# An antibody interface on mosquito odorant-binding protein 10

A glycine lies in a helix at the center of this site on odorant-binding protein 10 from Aedes aegypti. With no side chain, it leaves the helix backbone exposed among larger neighbors. The binder was an antibody Fv, and all structures and binding outcomes described here came from computation, not measurement.

Target sequence: ADDLSKIPEIKGYELHCIEASGITESSAKKLRNGDDIASPDQSIKCYVQCFFSKLRLMNEKGVVQKDKVLSLLGKLMEEDKAKKLAEKCDLRRTNPCDTAYAMYDCYRQNKAKLL

Starting Fv: VH: EVQLVESGGGLVQPGGSLRLSCAASGFKIYIYIVNWVRQAPGKGLEWVGEIGPKDEPITTHYAESVKGRFTISRDDSKNSLYLQMNSLKTEDTAVYYCARRILYSPDSDDSDENFGPWGQGTTVTVSS VL: DIVMTQTPLSLSVTPGQPASISCKSSQSVVNILGINRLNWVLQKPGQSPQRLIYEASNRASGVPDRFSGSGSGTDFTLKISRVEAEDVGVYYCMQRYSLTTFGQGTKLEIK

The predicted pose of the binder on its target:
């Protein structure tokens, strides 16, 4: 099956977003592995927002791109499951970093890898 | 200012070796996929190989025409990468360029570059 | 390897007239994000290659709006709406979906 690691630039996105957000490489690895993070701070959430922007899942204003999310999920899983999961995890918070992390965590809990 | 500067070209006999350098400034070279591209006299552009971002292990790929003879490496402390060319053939005669892939950014002006910058290149001549 | 085929290989154009260059890939160059991994570069006489179009249709910074790219999947087109003398050179398409391969180049000359 397809996954994000097939994008040649994916490690570069990780390295860039670590630098931009100030998180540690250890924290980025936890996010990549889908490990539970009990009290994610703002830097971790903004790392996720940075990464989602590199994937075109959020635009420069921090707005979620629903058609791009659904399209990516459709490449990672069956279309019906992708549609239901996209609706379930279409979460909105007061700022883009909180929104990005809420979405990431929802997908993580449903075993969908977006990092 | 983002720059890549190639050096190390020269005249070498068939079967010889040569090491090319590519020095980066204005960005951290280890974040990017960086390529070597060559152009034989009067011919088109030919991809030679690439080195991926810093990772464990580091990924490299080569064109079939150079596989086993050429090796790409990177020195992060010098912000530079290298092309080691062994068992050189006359068909390796070319201008050699290094070029990076751009990382996409929806709000950054450097995201408009999508395989560059391209430097002046460095010339390798393989002749008896 | 993905083979990139350009047509025509040579093009002679009267100044002010349009030009069109086709690039076809042997397989789709659309990645998992739905992005066409197809670029156009120009090499002017005596110069290094320079960026023109990325992701099939986006102009690189500083490229005049008379240049446009279109297409998706395997079929791509570069158009110049009004050719100027400074547009002479060799135009390459290239894919970055799986490694990198260049088309053969299209030489543009002024007639």
């Amino acid at each position: 099956a397809d996954d994000l690691s097939k994008i040649p630039e994916i490690k570069g996105y990780e390295l860039h977003c670590i630098e931009a957000s100030g998180i540690t490489e250890s924290s980025a690895k936890k996010l990549r592995n889908g490990d539970d993070i009990a009290s994610p701070d703002q830097s971790i959430k903004c790392y996720v927002q940075c990464f989602f922007s590199k994937l075109r899942l959020m635009n420069e204003k921090g707005v979620v791109q629903k058609d791009k999310v659904l399209s990516l999920l459709g490449k990672l899983m069956e279309e019906d499951k992708a549609k239901k999961l996209a609706e379930k995890c279409d979460l909105r918070r007061t700022n883009p970093c909180d929104t990005a992390y809420a979405m990431y965590d929802c997908y993580r809990q449903n075993k969908a890898k977006l990092l | 200012e983002v720059q890549l500067v190639e050096s190390g070209g020269g005249l070498v006999q068939p079967g010889g070796s040569l090491r090319l350098s590519c020095a980066a400034s204005g960005f951290k070279i280890y974040i990017y996929i960086v390529n070597w591209v060559r152009q034989a006299p009067g011919k088109g552009l030919e991809w030679v190989g690439e080195i991926g971002p810093k990772d464990e292990p580091i990924t490299t790929h080569y064109a079939e025409s150079v596989k086993g003879r050429f090796t790409i490496s990177r020195d992060d402390s010098k912000n530079s990468l290298y092309l080691q060319m062994n068992s050189l053939k006359t068909e390796d005669t070319a201008v050699y360029y290094c070029a990076r892939r751009i990382l996409y950014s929806p709000d950054s002006d450097d995201s408009d570059e999508n395989f560059g910058p391209w430097g002046q290149g460095t010339t390798v001549t393989v002749s008896s | 390897d993905i083979v990139m085929t350009q047509t025509p290989l040579s093009l002679s154009v009267t100044p002010g007239q349009p030009a069109s260059i086709s690039c076809k890939s042997s397989q789709s160059v659309v990645n998992i994000l739905g992005i066409n991994r197809l670029n156009w570069v120009l090499q002017k006489p005596g110069q290094s290659p320079q960026r023109l179009i990325y992701e099939a249709s986006n102009r690189a910074s500083g490229v005049p709006d008379r240049f446009s790219g279109s297409g998706s999947g395997t079929d791509f087109t570069l158009k110049i709406s009004r050719v100027e003398a400074e547009d002479v050179g060799v135009y390459y398409c290239m894919q970055r979906y799986s490694l990198t391969t260049f088309g053969q180049g299209t030489k543009l000359e002024i007639k």

Binder residues carry H: (heavy) or L: (light), target residues have no prefix, and numbering is sequential along each chain. Each mutant was compared with the parent, the best design up to that point.

## The central helix and its edges

At the start, H:Ile31, H:Pro53 and H:Leu103, one from each heavy-chain CDR loop, surrounded the glycine, Gly12. H:Arg101 and L:Arg37 formed salt bridges with Glu9, while CDR-L1 rested against Ile7 and Leu72.

H:D55G + H:L103F + L:N31D + L:I32L was probably a poorer predicted binder. H:Gly55 gave up packing on Lys11, H:Phe103 spread onto Glu9 and Lys54, L:Asp31 made a backbone hydrogen bond to Lys75, and L:Leu32 traded Asp3 for Leu4 and Leu76. No single substitution could be blamed, and the start remained the parent.

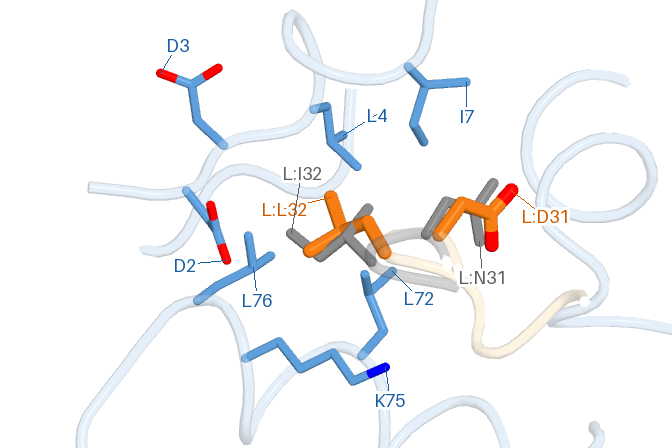
L:I32L and L:N31D near Ile7, Leu72 and Lys75, with old side chains gray, new ones orange and target residues blue. In every panel, a dashed line is a polar contact in that particular model; some don't hold up in repeat predictions, and the text doesn't count them.

H:K54R was computed to be favorable and became the parent. The CDR-H2 lysine had only grazed Lys11 and Leu15, whereas arginine formed a salt bridge with Glu25. Its longer reach and broad guanidinium group probably made that carboxylate accessible.

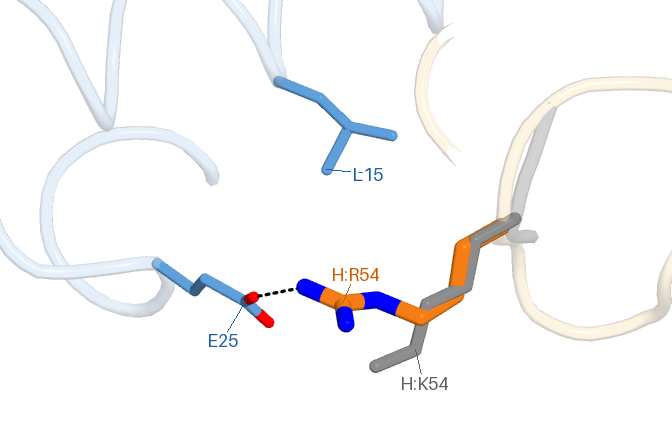
H:K54R with Leu15 and Glu25.

## CDR-L1 against Ile7 and Leu72

L:I32T was expected to reduce affinity. Isoleucine had covered Asp2, Asp3, Ile7, Leu72 and Lys75. Threonine hydrogen-bonded to the Ala1 backbone but left Asp3, Leu72 and Lys75, and neighboring L:Leu33 also lost Leu72. A polar bond at the target's terminus apparently could not replace hydrophobic packing.

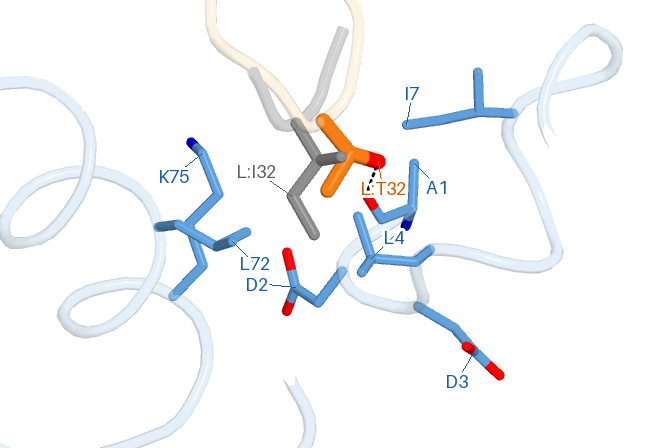
L:I32T with Ala1, Ile7, Leu72 and Lys75.

H:E113L + L:I32L was predicted to destabilize the complex. Neither side chain at H:113 held a steady target contact, while L:Leu32 kept Ile7 and Leu72 and added a backbone hydrogen bond to Lys75. Elsewhere, salt bridges shifted, with L:Arg96 replacing H:Arg101 at Glu9. These changes did not clearly explain the result.

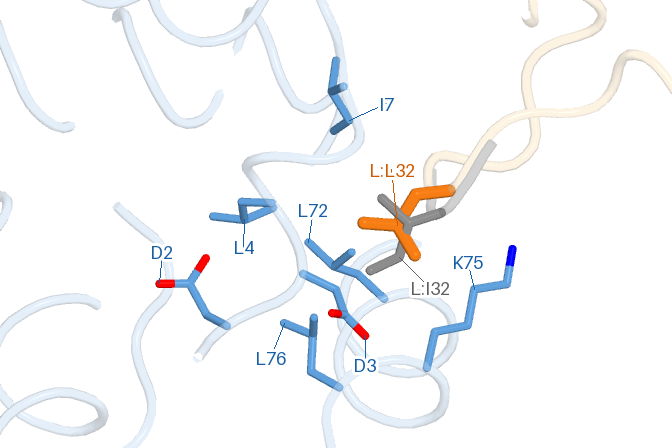
L:I32L with Leu4, Ile7, Leu72 and Lys75.

## CDR-H3 from Gly12 to Glu60

H:L103F alone gave a far poorer predicted binder. Leucine had fitted against Gly12, Tyr13 and His16; phenylalanine kept these and also reached Glu9 and Lys54. Meanwhile, L:Arg37 came close to the like-charged Arg56, and H:Asp55 lost its salt bridge with Lys11. The rigid ring was probably too bulky, touching more of the target while disturbing the fit around it.

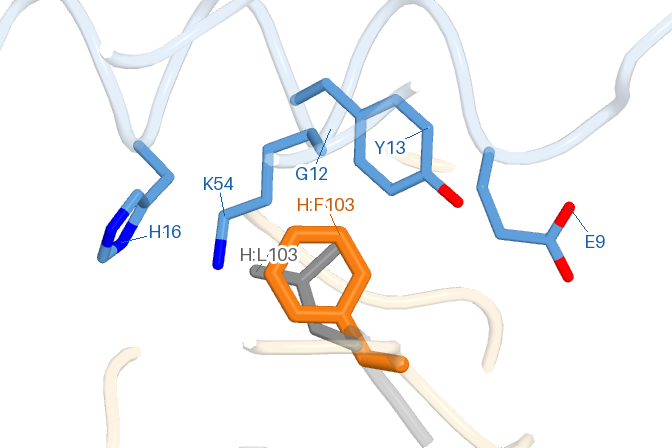
H:L103F with Glu9, Gly12, Tyr13, His16 and Lys54.

H:R54K + H:L103F was computed to be strongly unfavorable. Returning to lysine removed the Glu25 bridge, and this time the ring left Gly12 and His16. H:Tyr104 also lost its packing and backbone hydrogen bond with Lys54, and H:Arg101 lost Glu9, consistent with a displaced CDR-H3.

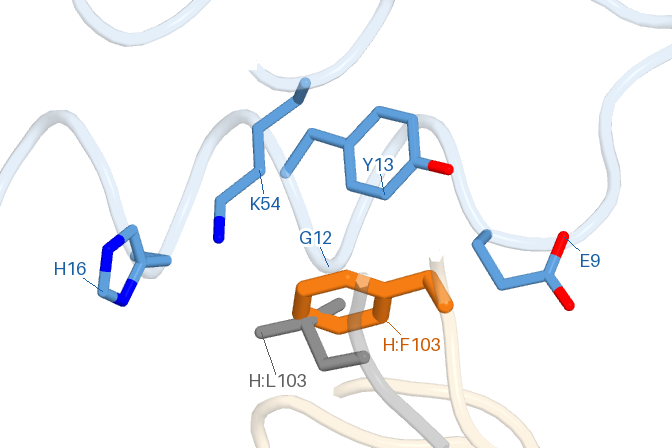
H:L103F in the double mutant, with Gly12, Tyr13, His16 and Lys54.

With H:D107H, affinity was expected to fall. Aspartate had hardly reached Glu60, and histidine packed against it, a seemingly sensible exchange beside an acidic residue. However, the bridge from H:Arg54 to Glu25 disappeared, which may have outweighed the local gain.

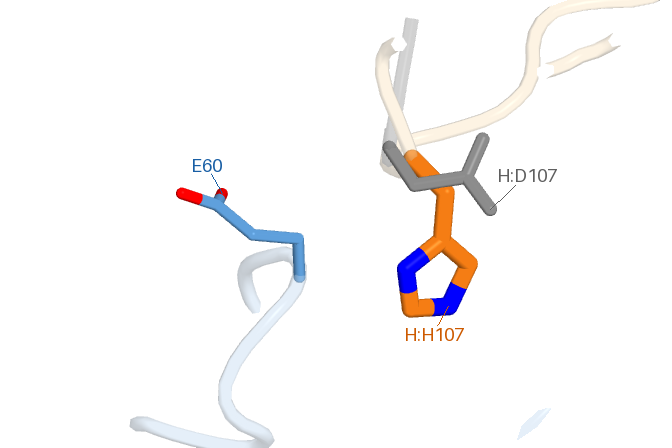
H:D107H beside Glu60.

## CDR-H2 and the surrounding loops

H:R54E was predicted to destabilize the complex severely. The mutant could not be placed reliably on the target, so its contacts were unknown. A likely cause was charge reversal, which put a carboxylate where arginine had paired with Glu25.

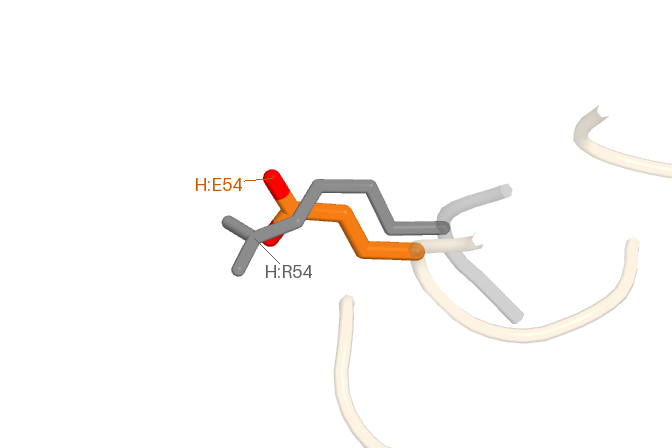
H:R54E, with the old binder overlaid on the new pose and no target residue near enough to draw.

H:D55G left predicted binding about unchanged and was not kept. The aspartate's packing and salt bridge with Lys11 vanished, while H:Pro57 gained a backbone hydrogen bond to that lysine. Either the new bond compensated or the bridge had contributed little, as is common for solvent-exposed ion pairs.

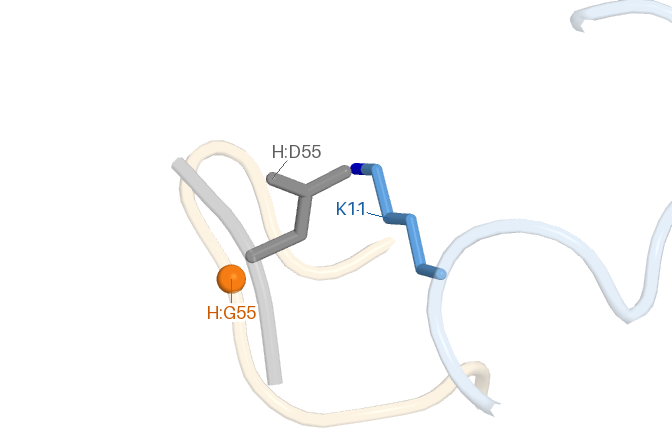
H:D55G beside Lys11.

H:D55G + H:L103M + L:I32L + L:R37K was a much poorer predicted binder. H:Gly55 only brushed Lys11, H:Met103 extended to Lys54, L:Leu32 lost Asp2 and Asp3, and L:Lys37 preserved the Glu9 bridge. H:Ile33 also stopped packing on Glu9. These modest shifts did not readily account for so large a decline.

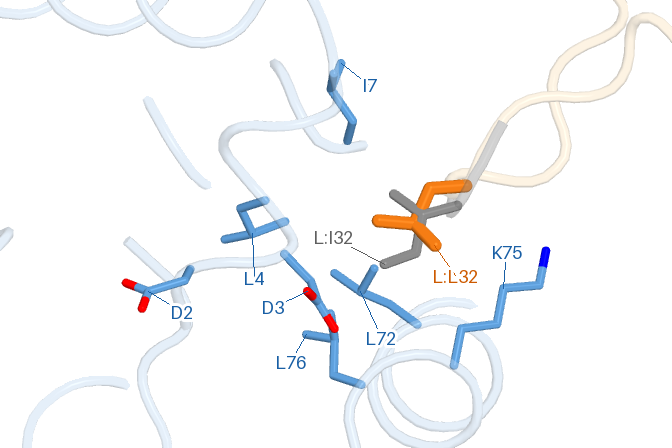
L:I32L with Asp2, Asp3, Ile7, Leu72 and Lys75.

H:Y30F + H:D55Q + L:L33Y + L:I35R was expected to reduce affinity sharply, and no dependable bound structure emerged. In the parent, H:Tyr30 had touched Leu15, H:Asp55 had paired with Lys11, L:Leu33 had nestled among Ile7, Leu55 and Leu72, and L:Ile35 had lain against Arg56. Tyrosine may have crowded the hydrophobic patch, or arginine repelled Arg56, but neither was tested alone.

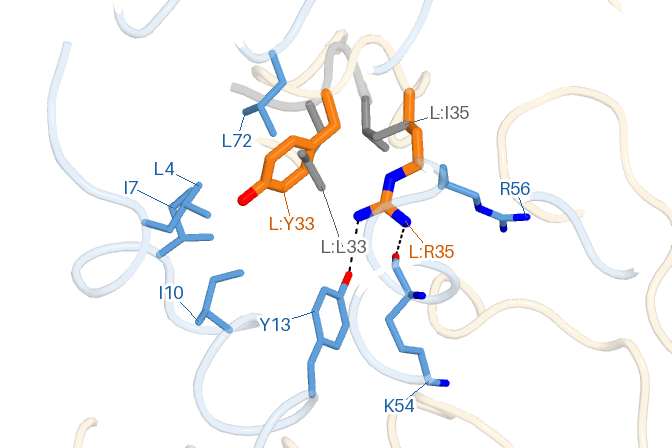
L:L33Y and L:I35R with Ile7, Arg56 and Leu72.

H:P53Y + H:Y104Q was computed to be highly unfavorable, again with an uncertain binding geometry. Compact H:Pro53 had sat against Lys11 and Gly12, where tyrosine might not fit. H:Tyr104 had lain along Lys54 and Arg56, offering a flat surface that glutamine would poorly replace. Either change could have been responsible.

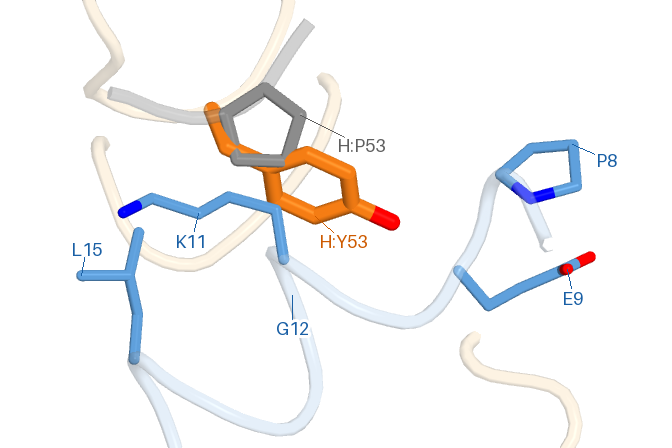
H:P53Y with Pro8, Lys11, Gly12 and Leu15.

## CDR-L1 and its charged neighbors

H:D109A + L:G34D was predicted to stabilize the complex, and both substitutions joined H:K54R in the parent. Position H:109 made no lasting target contact before or after. L:Gly34 had made none either, but aspartate formed a hydrogen bond to Ser71 and a salt bridge with Lys75, and L:Ile32 gained a backbone hydrogen bond to that lysine. These contacts offered a plausible explanation, although the substitutions were never separated.

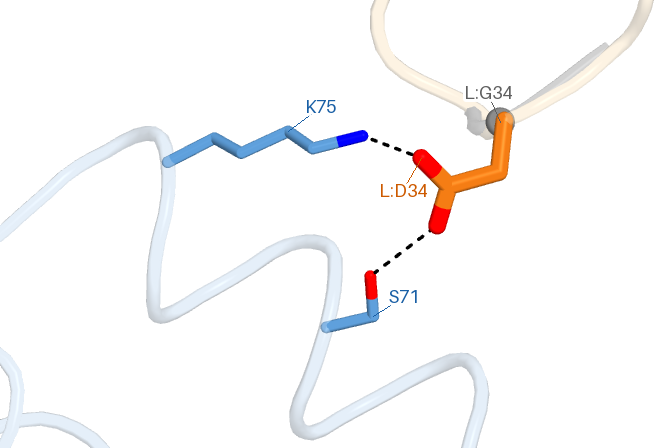
L:G34D with Ser71 and Lys75.

L:I35V + L:R37K was computed to be roughly neutral, so the parent stood. The smaller valine still packed against Arg56, and lysine still paired with Glu9. Losing the H:Asp55 bridge and the contact between L:Ile32 and Asp3 carried no evident net cost.

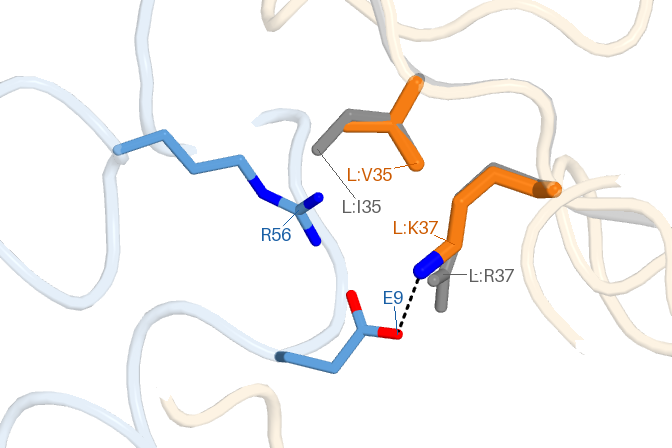
L:R37K and L:I35V with Glu9 and Arg56.

On its own, L:R37K made little difference to expected affinity and was not adopted. The Glu9 bridge persisted, although H:Tyr30 slipped off Leu15 and L:Ile32 off Asp2. Either positive side chain seemed adequate here, in contrast to H:54.

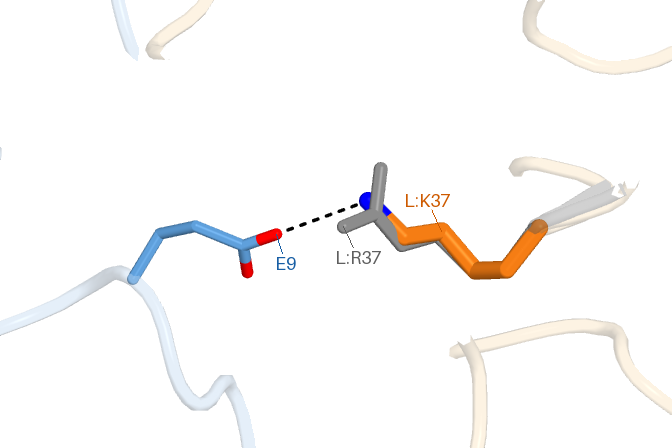
L:R37K beside Glu9.

## CDR-H3 around Tyr13 and His16

H:L103M yielded a poorer predicted binder. Methionine retained Gly12, Tyr13 and His16 and gained Lys54, but lost the Glu9 contact that leucine made in this parent. The H:Asp55 bridge also went. A flexible, unbranched chain may have fitted less snugly in these surroundings.

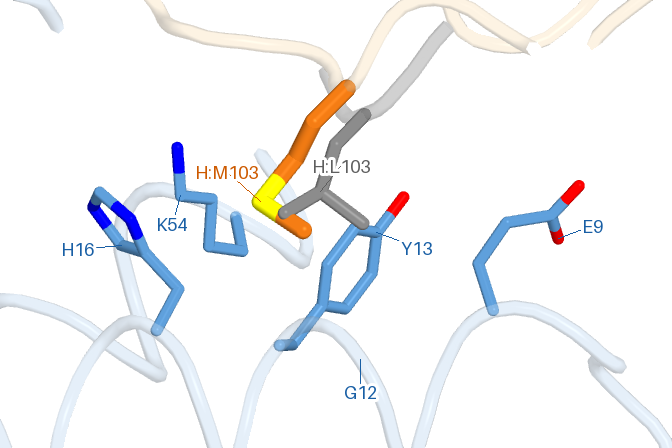
H:L103M with Glu9, Gly12, Tyr13, His16 and Lys54.

H:I58P + H:L103M + H:E113L + L:R96E was expected to enhance affinity slightly, and all were kept. Methionine again traded Glu9 for Lys54. H:Leu113 packed on His16, whereas the glutamate had lacked a steady partner, and H:Tyr30 gained a hydrogen bond to Glu19. Neither H:58 nor L:96 engaged the target steadily before or after. The accompanying substitutions apparently offset methionine's cost, but none was isolated, and H:E113L had earlier appeared in an unfavorable pair.

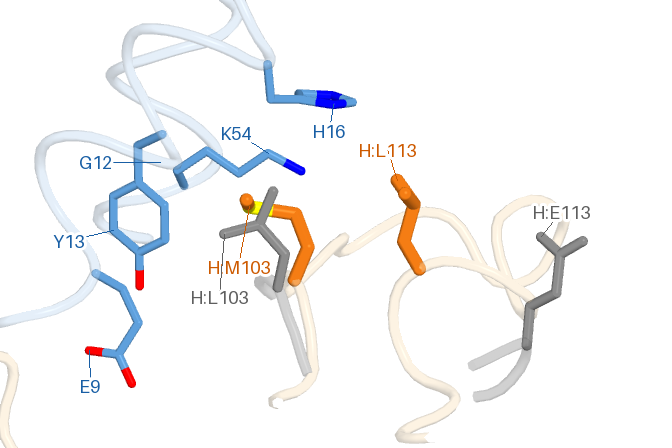
H:L103M and H:E113L with Gly12, Tyr13, His16 and Lys54.

## The whole interface

This last mutant was the best overall and a far better predicted binder than the start. It carried H:K54R + H:I58P + H:L103M + H:D109A + H:E113L + L:G34D + L:R96E.

Final Fv: VH: EVQLVESGGGLVQPGGSLRLSCAASGFKIYIYIVNWVRQAPGKGLEWVGEIGPRDEPPTTHYAESVKGRFTISRDDSKNSLYLQMNSLKTEDTAVYYCARRIMYSPDSADSDLNFGPWGQGTTVTVSS VL: DIVMTQTPLSLSVTPGQPASISCKSSQSVVNILDINRLNWVLQKPGQSPQRLIYEASNRASGVPDRFSGSGSGTDFTLKISRVEAEDVGVYYCMQEYSLTTFGQGTKLEIK

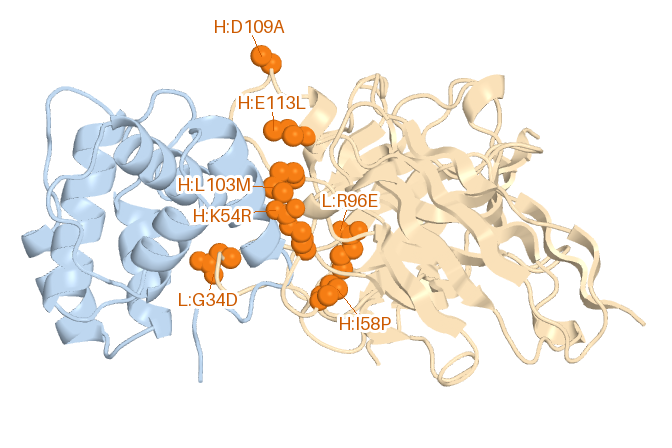
The final complex, with the target pale blue, the binder pale orange and side chains that differ from the start as orange spheres.

The predictions favored nonpolar, nonaromatic side chains around Gly12, supplied by H:Ile31, H:Pro53 and position H:103. Leucine was preferred at H:103 in direct comparisons, with methionine accepted only in the final combination. Aliphatic L:Ile32 and L:Leu33 covered Ile7 and Leu72, while H:Tyr104 lay along Lys54 and Arg56.

Around that packing, the favored designs matched the target's charges: arginine at H:54 for Glu25, H:Lys28 for Glu19, H:Arg101 and either arginine or lysine at L:37 for Glu9, L:Asp34 for Lys75, and L:Glu55 for Arg56. The bridge to Lys11 appeared dispensable. The predictions argued against phenylalanine at H:103, threonine at L:32, histidine at H:107 and a negative charge at H:54, and less directly against bulky rings at H:53 and L:33.